# Side-chain swaps in a minibinder against exosporium protein C

The target was exosporium protein C from Bacillales, possibly a single domain of it.

Target sequence: MTKLVDARTSQNASFVNSIFEPVLIFDEETVGQVGLAVGTAGPNLRVQLSGTVTVQLPLAPVLTTITIRVVRGTVETDQLVFSTSQTLDLAITGPQSISFVGSDFNPPIPGSGPLAYTAFISASAIGTARVGPESFNAVAFSD

Starting binder: QPYRITYEEFMRLYGPRMLEYFRQNIYTRRFTARELERLFTDEDYYDSVSREERAAFNESYRAVMRQQ

Structure prediction before any mutation:
Amino acid sequence: MTKLVDARTSQNASFVNSIFEPVLIFDEETVGQVGLAVGTAGPNLRVQLSGTVTVQLPLAPVLTTITIRVVRGTVETDQLVFSTSQTLDLAITGPQSISFVGSDFNPPIPGSGPLAYTAFISASAIGTARVGPESFNAVAFSD
Amino acid sequence: QPYRITYEEFMRLYGPRMLEYFRQNIYTRRFTARELERLFTDEDYYDSVSREERAAFNESYRAVMRQQ
């Protein structure tokens, strides 16, 4: 029987144009981080991951791809679980949202502390900014 | 006109301000305008500078972008 183990959310911005955070090019920045309490997990632990990041191109943009990487852990070198890339529509002058869903099946349960997930963002070109909304969520189930 | 702002156009418009901002916030060495361009365009160069220099560069980029 499937049971809910834990659910955690992270929401940096609730509304469009509520933030303005330039996106880095040769480096990544955290856009969400959650820690799941999985001590009650039964067999077949599985985590659903989801989020939204909203970005805006500069005036007169060049071809720009946004990359989102989700790791199991807290730092960029931790285990990659999911990544997605979105090439932005250069004809759109306003915000563009990128929503994603990923999963992590049978992650190793940490010996201490939470089962952490972290989402990072980067861009292939200068001038793009996160403008909101943005959120990152994890839900864990087991049998 | 969706494709006019390139890296070169960005640096022409904002580069002097970024260089000024960067120099105010770092003392390990004096970066030239050319070196600032390399921090945007050359990933090997970006990786070769110190962590503190990358952080100052990224903060300068954010600061200039936020003033727009």

All structures and changes in binding described here were predicted by computer, and none was measured in the laboratory.

## 1. Ile5 to Val and Tyr61 to Phe

The binder's Ile5 grazed the target's Pro58, Leu59 and Ala60. Its Tyr61 lay against target Pro22 and Ile126 and hydrogen-bonded to the backbone of Gly127.

Predicted affinity after these swaps stood below that of the running best, here the starting binder. No reliable bound structure emerged. Phenylalanine lacks tyrosine's hydroxyl, so a lost hydrogen bond was a plausible cause, although neither swap was tested alone.

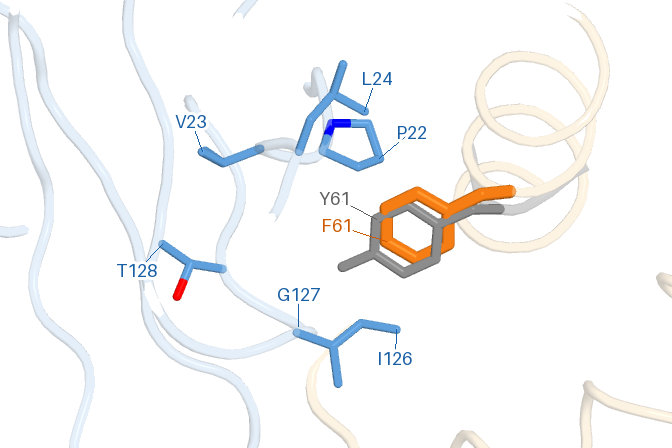
Tyr61 to Phe near target Pro22, Ile126 and Gly127, with the old side chain gray, the new one orange and target residues blue. Dashes in these pictures mark polar contacts in a single prediction; the discussion ignores those that don't recur across predictions.

## 2. Tyr3 to Phe

Tyr3, in the binder's N-terminal loop, made no lasting contact with the target.

With this swap, recognition was predicted to continue essentially unaltered, and the mutant was not kept. The binder shifted on the target, but Phe3 found no stable partner either, suggesting that the hydroxyl had contributed little.

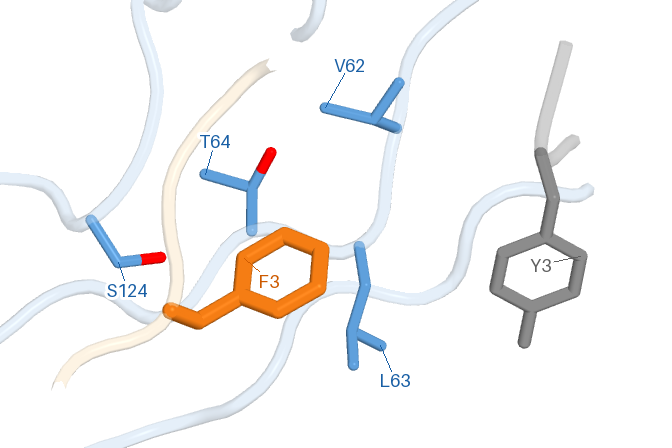
Tyr3 to Phe near target Val62 and Leu63, with the old binder superimposed on the new pose.

## 3. Tyr46 to Arg

Tyr46, in the binder's third helix, rested on target Phe26 and Asp27 and hydrogen-bonded to the aspartate.

Modelled binding was worse than that of the running best, and the mutant's placement was uncertain. Arginine could in principle pair with Asp27, but charge apparently could not replace a ring that both packed and held a hydroxyl in position.

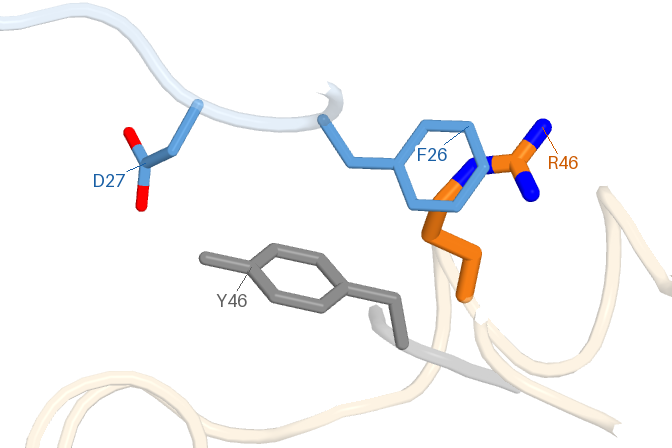
Tyr46 to Arg beside target Phe26 and Asp27, with the mutant overlaid on the earlier pose.

## 4. Arg4 to Glu and Tyr61 to Arg

The binder's Arg4 only brushed target Ala60, whereas Tyr61, in the fourth helix, engaged Pro22, Ile126 and Gly127.

Introducing both swaps greatly decreased predicted affinity and left no dependable pose. Placing a charge among the target's nonpolar side chains may have been costly, though the charge reversal at binder position 4 could also have contributed.

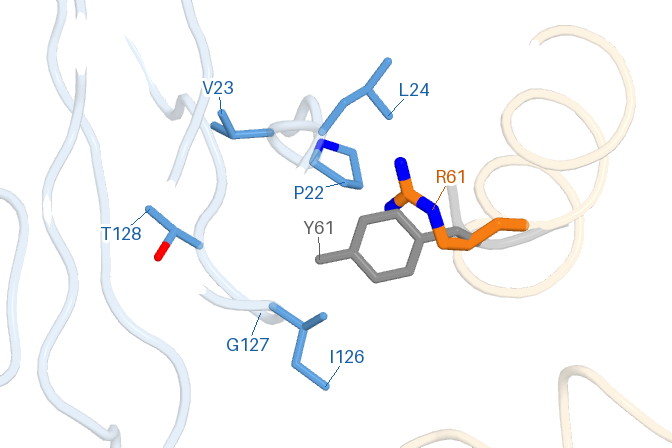
Tyr61 to Arg near target Pro22, Ile126 and Gly127, with the mutant overlaid on the earlier pose.

## 5. Pro2 to Met

Pro2, near the binder's N-terminus, had no persistent partner on the target.

Computed affinity after the swap stood far below that of the running best, and the binder could not be placed with confidence. The contacts did not explain this. Proline restricts backbone rotation, so it may have helped to shape the loop.

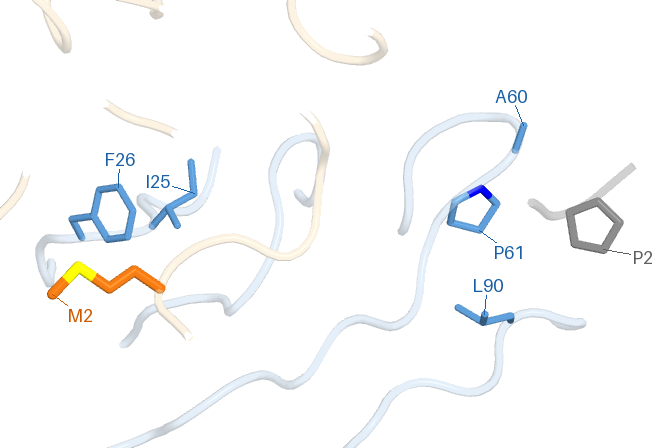
Pro2 to Met near target Ala60, Pro61 and Leu90, with the mutant overlaid on the earlier pose.

## 6. Ile5 to Val and Glu43 to Arg

The binder's Ile5 skimmed target residues Pro58 to Ala60, while Glu43, in the third helix, leaned on target Phe26.

Recognition was predicted to improve, and this mutant became the running best. Val5 settled against target Pro58 and Arg43 kept the Phe26 contact, although binder Met65 lost touch with target Phe20. Arginine may suit an aromatic ring next to acidic Asp27 better than glutamate does, but the credit belonged to the pair.

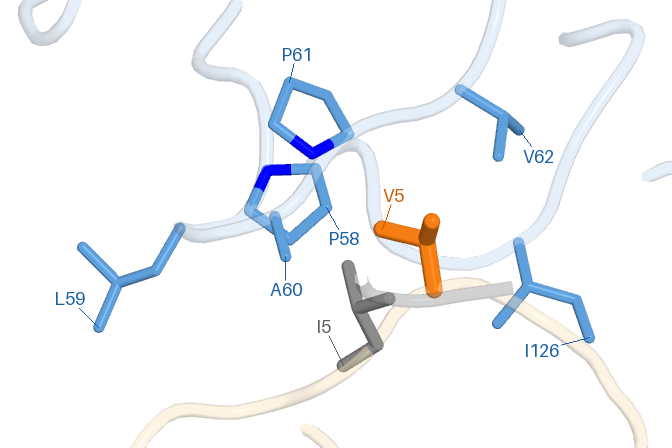
Ile5 to Val beside target Pro58, Leu59 and Ala60.

## 7. Leu39 to Ser and Met65 to Asp

Leu39, in the binder's second helix, lightly touched target Phe26. Met65, in the fourth, lay over target Pro22 and Gly127.

Predicted binding was much worse than that of the running best, with no convincing pose. Both swaps replaced a hydrophobic side chain with a short polar one. Aspartate would be hard to accommodate on a nonpolar patch, and serine might have weakened the binder's own packing.

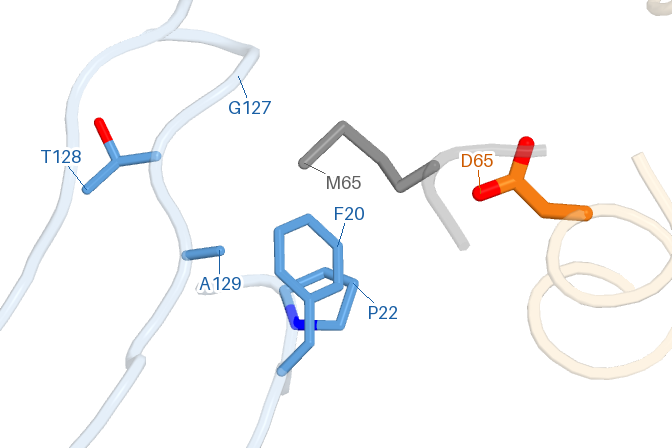
Met65 to Asp near target Phe20, Pro22 and Gly127, with the mutant overlaid on the earlier pose.

## 8. Arg43 to Thr

The binder's Arg43 lay against the ring of target Phe26.

Introducing threonine sharply decreased the computed affinity. Thr43 still touched Phe26, and binder Met65 regained target Phe20, so the contacts gave no clear explanation. One possibility was that a hydroxyl on so short a side chain sat poorly against the ring.

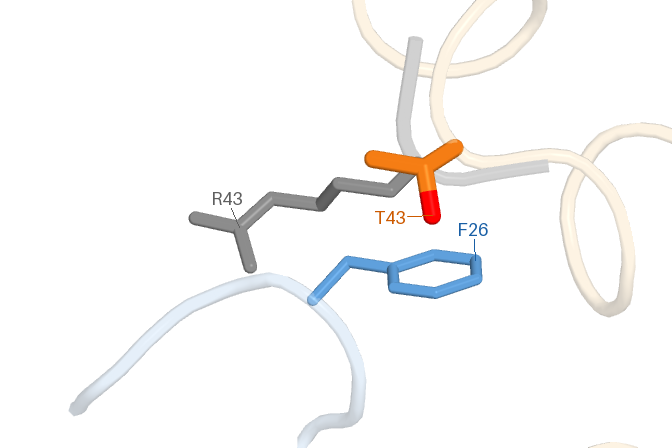
Arg43 to Thr beside target Phe26.

## 9. Pro2 to Gln and Tyr46 to Leu

In the running best, Pro2 now rested on target Leu59, and Tyr46 still covered target Phe26 and hydrogen-bonded to Asp27.

Predicted affinity after these swaps stood far below that of the running best, and no trustworthy complex formed. Leucine cannot donate a side-chain hydrogen bond, and glutamine lacks proline's rigidity. Either loss could have mattered, since each position had already proved sensitive alone.

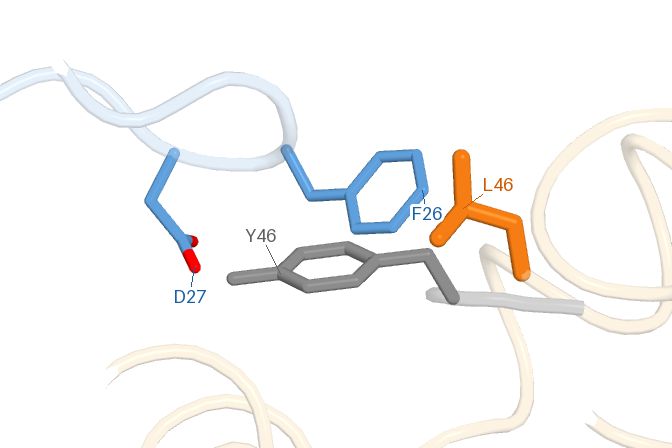
Tyr46 to Leu beside target Phe26 and Asp27.

## 10. Phe10 to Trp and Tyr61 to Leu

Phe10, in the binder's first helix, pressed on target Ile126. Tyr61 met the same residue, along with target Ile25 and the Gly127 backbone.

With both swaps, recognition was predicted to deteriorate severely, and the binding mode was unresolved. Tryptophan may have crowded Ile126, while leucine gave up both an aromatic face and a hydrogen bond. Their effects could not be separated.

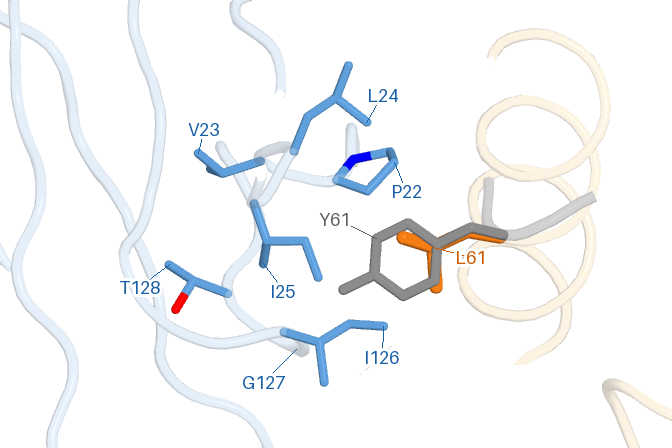
Tyr61 to Leu near target Ile25, Ile126 and Gly127.

## 11. Arg62 to Lys

Arg62, in the binder's fourth helix, lay across target Pro22 and Leu24 and formed a salt bridge with Glu29.

Modelled binding was better than that of the running best, and Lys62 was carried forward. Lysine preserved all these interactions, and binder Met65 again reached target Phe20. The slimmer side chain may have let the helix seat more comfortably while still delivering a positive charge to Glu29.

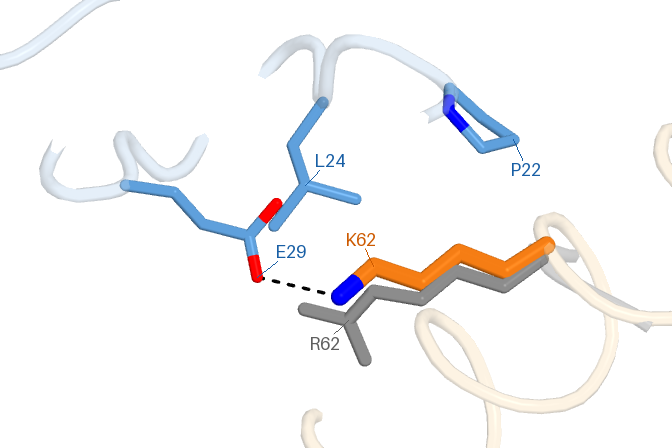
Arg62 to Lys beside target Pro22, Leu24 and Glu29.

## 12. Val5 to Ile and Glu37 to Tyr

The binder's Val5 was by now only grazing target Pro58 and Leu59. Glu37, in the second helix, had no regular target contact.

Introducing these swaps greatly increased predicted affinity, making this mutant the running best. The restored Ile5 reached target Ile126, as did binder Tyr14. Binder Pro2 formed a backbone-to-backbone hydrogen bond with target Leu63, and Tyr3 nestled against that leucine, while Arg66 let go of target Pro22.

The gain probably came from the newly anchored N-terminal loop and fuller packing around Ile126. Tyr37 made no steady target contact but may have acted indirectly. Isoleucine at position 5 had not produced this arrangement in the starting binder, so it could not take sole credit.

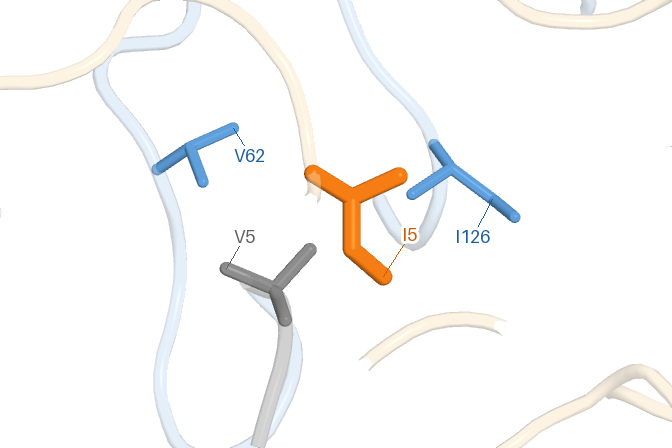
Val5 to Ile near target Val62 and Ile126, with the old binder superimposed on the new pose.

## 13. Phe40 to Tyr

Phe40, in the binder's second helix, sat against target Ile25 and Ile126.

Expected affinity after the swap stood below that of the running best. Tyr40 kept both contacts, and binder Tyr61 even added packing on target Pro22 and Leu24 and a hydrogen bond to the Val23 backbone. The contacts therefore did not account for the decline, which may have reflected the cost of placing a hydroxyl beside two isoleucines.

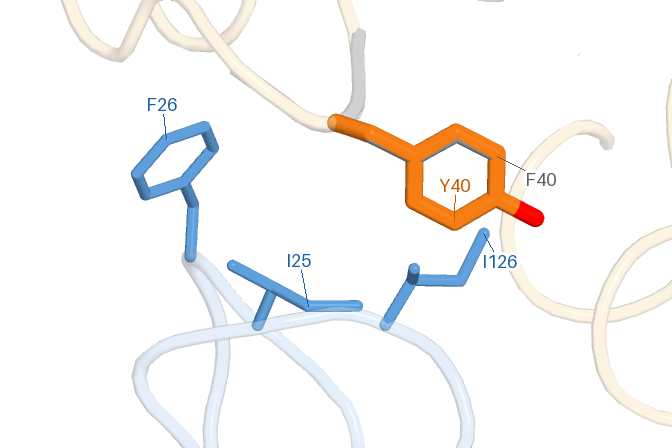
Phe40 to Tyr beside target Ile25 and Ile126.

## 14. Phe10 to His and Arg43 to Tyr

The binder's Phe10 abutted target Ile126, and Arg43 rested on target Phe26.

Recognition was predicted to deteriorate greatly. His10 touched target Val62 and Ile126, Tyr43 stayed on Phe26, and binder Tyr61 and Lys62 picked up target Leu24. However, Pro2 lost its hydrogen bond to target Leu63, and Ile5 left Ile126. Polar histidine may have unsettled the hydrophobic cluster and adjoining loop, though Tyr43 could have shared responsibility.

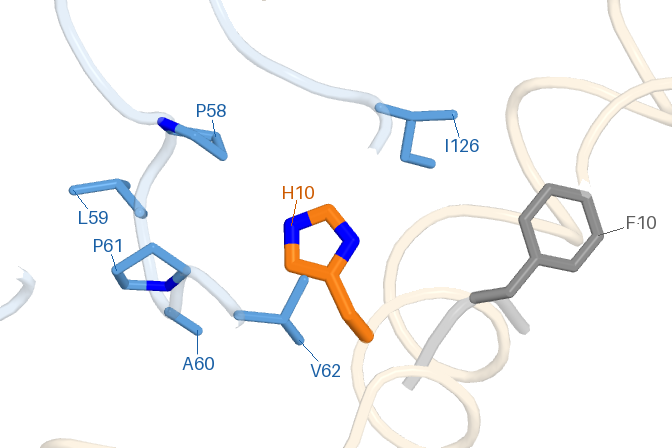
Phe10 to His near target Val62 and Ile126, with the old binder superimposed on the new pose.

## 15. Arg43 to Val

Target Phe26 remained the packing partner of the binder's Arg43.

Predicted binding with valine was about on par with that of the running best, and arginine was retained. Val43 also packed against Phe26, so a positive charge seemed dispensable. Valine resembles threonine with a methyl in place of the hydroxyl, which hinted that nonpolar contact mattered here, although the two were tested in different backgrounds.

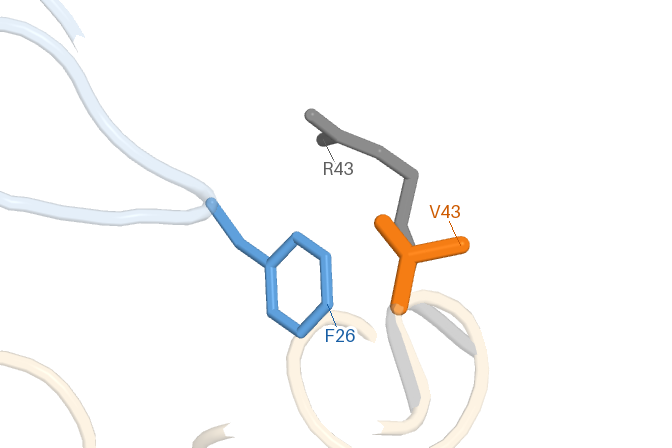
Arg43 to Val beside target Phe26.

## 16. Arg4 to Lys and Tyr46 to Lys

The binder's Arg4 now brushed target Val62, while Tyr46 held target Phe26 and Asp27.

Introducing the two lysines decreased the modelled affinity. Lys4 remained marginal. Lys46 touched Phe26, hydrogen-bonded to the target's Ile25 backbone and formed a salt bridge with Asp27. Binder Arg54 also paired with Asp27 and Arg43 bonded to the Phe26 backbone, while Arg66 lost target Phe20. As with Arg46 earlier, charge seemed a poor substitute for the ring, although this swap was not isolated.

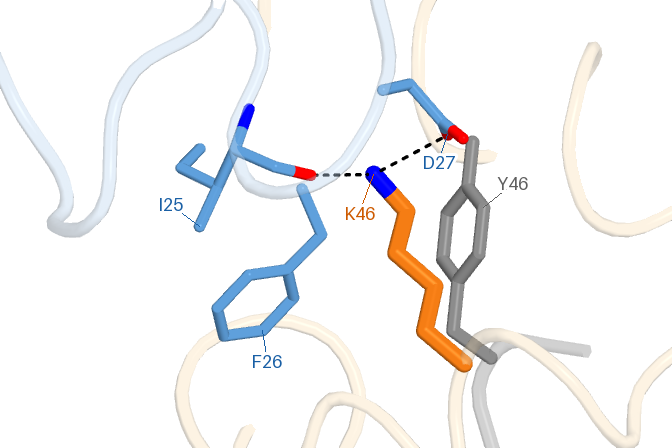
Tyr46 to Lys beside target Ile25, Phe26 and Asp27.

## 17. Asn58 to Ile

Asn58, in the binder's fourth helix, lay against target Leu24.

Computed affinity after the swap stood roughly level with that of the running best, and the mutant was set aside. Ile58 made the same contact. The site apparently accepted either a polar or a nonpolar side chain of this size.

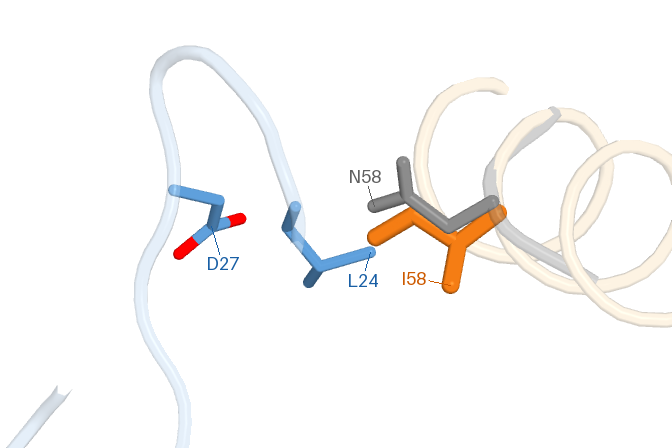
Asn58 to Ile near target Leu24 and Asp27.

## 18. Phe40 to Glu and Lys62 to Arg

The binder's Phe40 spanned target Ile25 and Ile126. Lys62 touched target Pro22 and paired with Glu29.

With these swaps, recognition was predicted to deteriorate. Glu40 kept Ile126 but lost Ile25. Arg62 maintained the Pro22 contact and salt bridge and, like binder Tyr61, gained target Leu24. Both swaps may have hurt, since one put a charge on a hydrophobic surface and the other reversed an earlier gain.

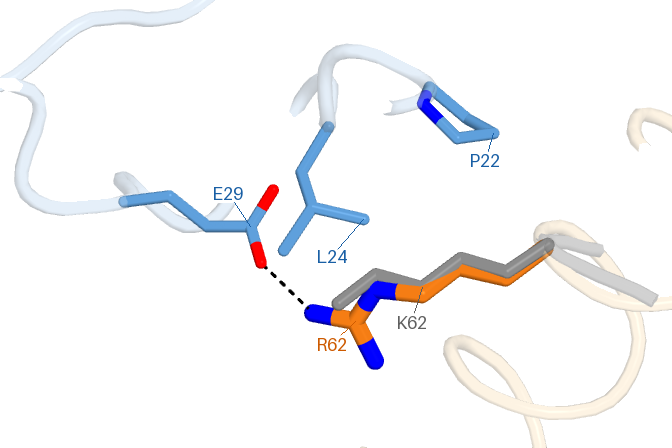
Lys62 to Arg beside target Pro22, Leu24 and Glu29.

## 19. Arg43 to Lys and Tyr46 to Ile

The binder's Arg43 and Tyr46 both lay on target Phe26, and the tyrosine also engaged Asp27.

Predicted binding was far worse than that of the running best. Both new residues touched Phe26, but Ile46 lost Asp27, which instead paired with binder Arg54 and Asn58. Pro2 gained target Val62, and Arg66 lost target Phe20. The substitute polar contacts probably did not compensate for the tyrosine, though Lys43 may also have contributed.

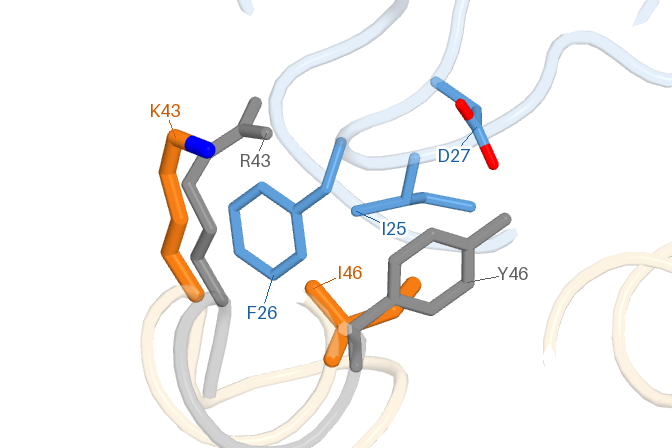
Tyr46 to Ile and Arg43 to Lys near target Phe26 and Asp27.

## What the target asks of a binder

The best design overall was mutant 12, with a confidently modelled interface and predicted binding far better than at the start. It carried three net swaps: Glu37 to Tyr, Glu43 to Arg and Arg62 to Lys.

Final binder: QPYRITYEEFMRLYGPRMLEYFRQNIYTRRFTARELYRLFTDRDYYDSVSREERAAFNESYKAVMRQQ

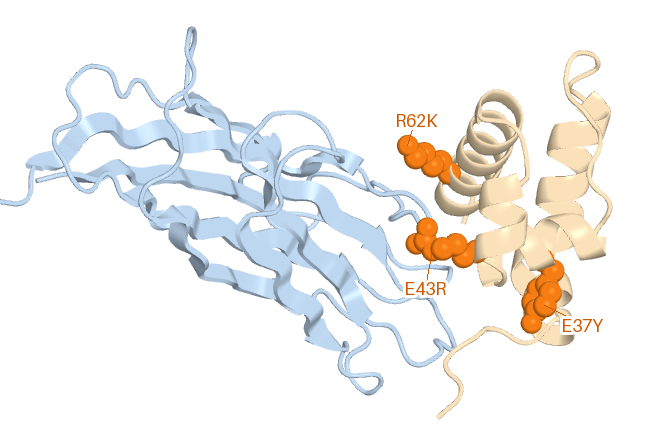
The final complex, with the target pale blue, the binder pale orange and side chains that differ from the start as orange spheres.

The predictions favored a hydrophobic enclosure for target Ile126, built from binder Ile5, Phe10, Tyr14, Phe40 and Tyr61, with the last two also covering target Ile25. They favored tyrosine at binder positions 46 and 61, where a ring packed while a hydroxyl could bond to target Asp27 or the Gly127 backbone. Every mutant lacking either tyrosine fared worse, although most carried a second swap.

Along the fourth helix, the modelled interface placed Met65 over target Phe20, Pro22 and Gly127, with Lys62 and Arg66 facing target Glu29 and Glu21. Lysine was preferred to arginine at position 62. At the N-terminus, the predictions favored keeping Pro2, which joined Tyr3 in holding target Leu63. Position 43 accepted arginine or valine against target Phe26, and position 58 accepted asparagine or isoleucine against Leu24.

The predictions argued against threonine at position 43, against polar groups at position 40 and, less directly, against replacing Phe10 or Met65. Extra hydrogen bonds and salt bridges did not rescue mutants that had given up a well-placed aromatic ring.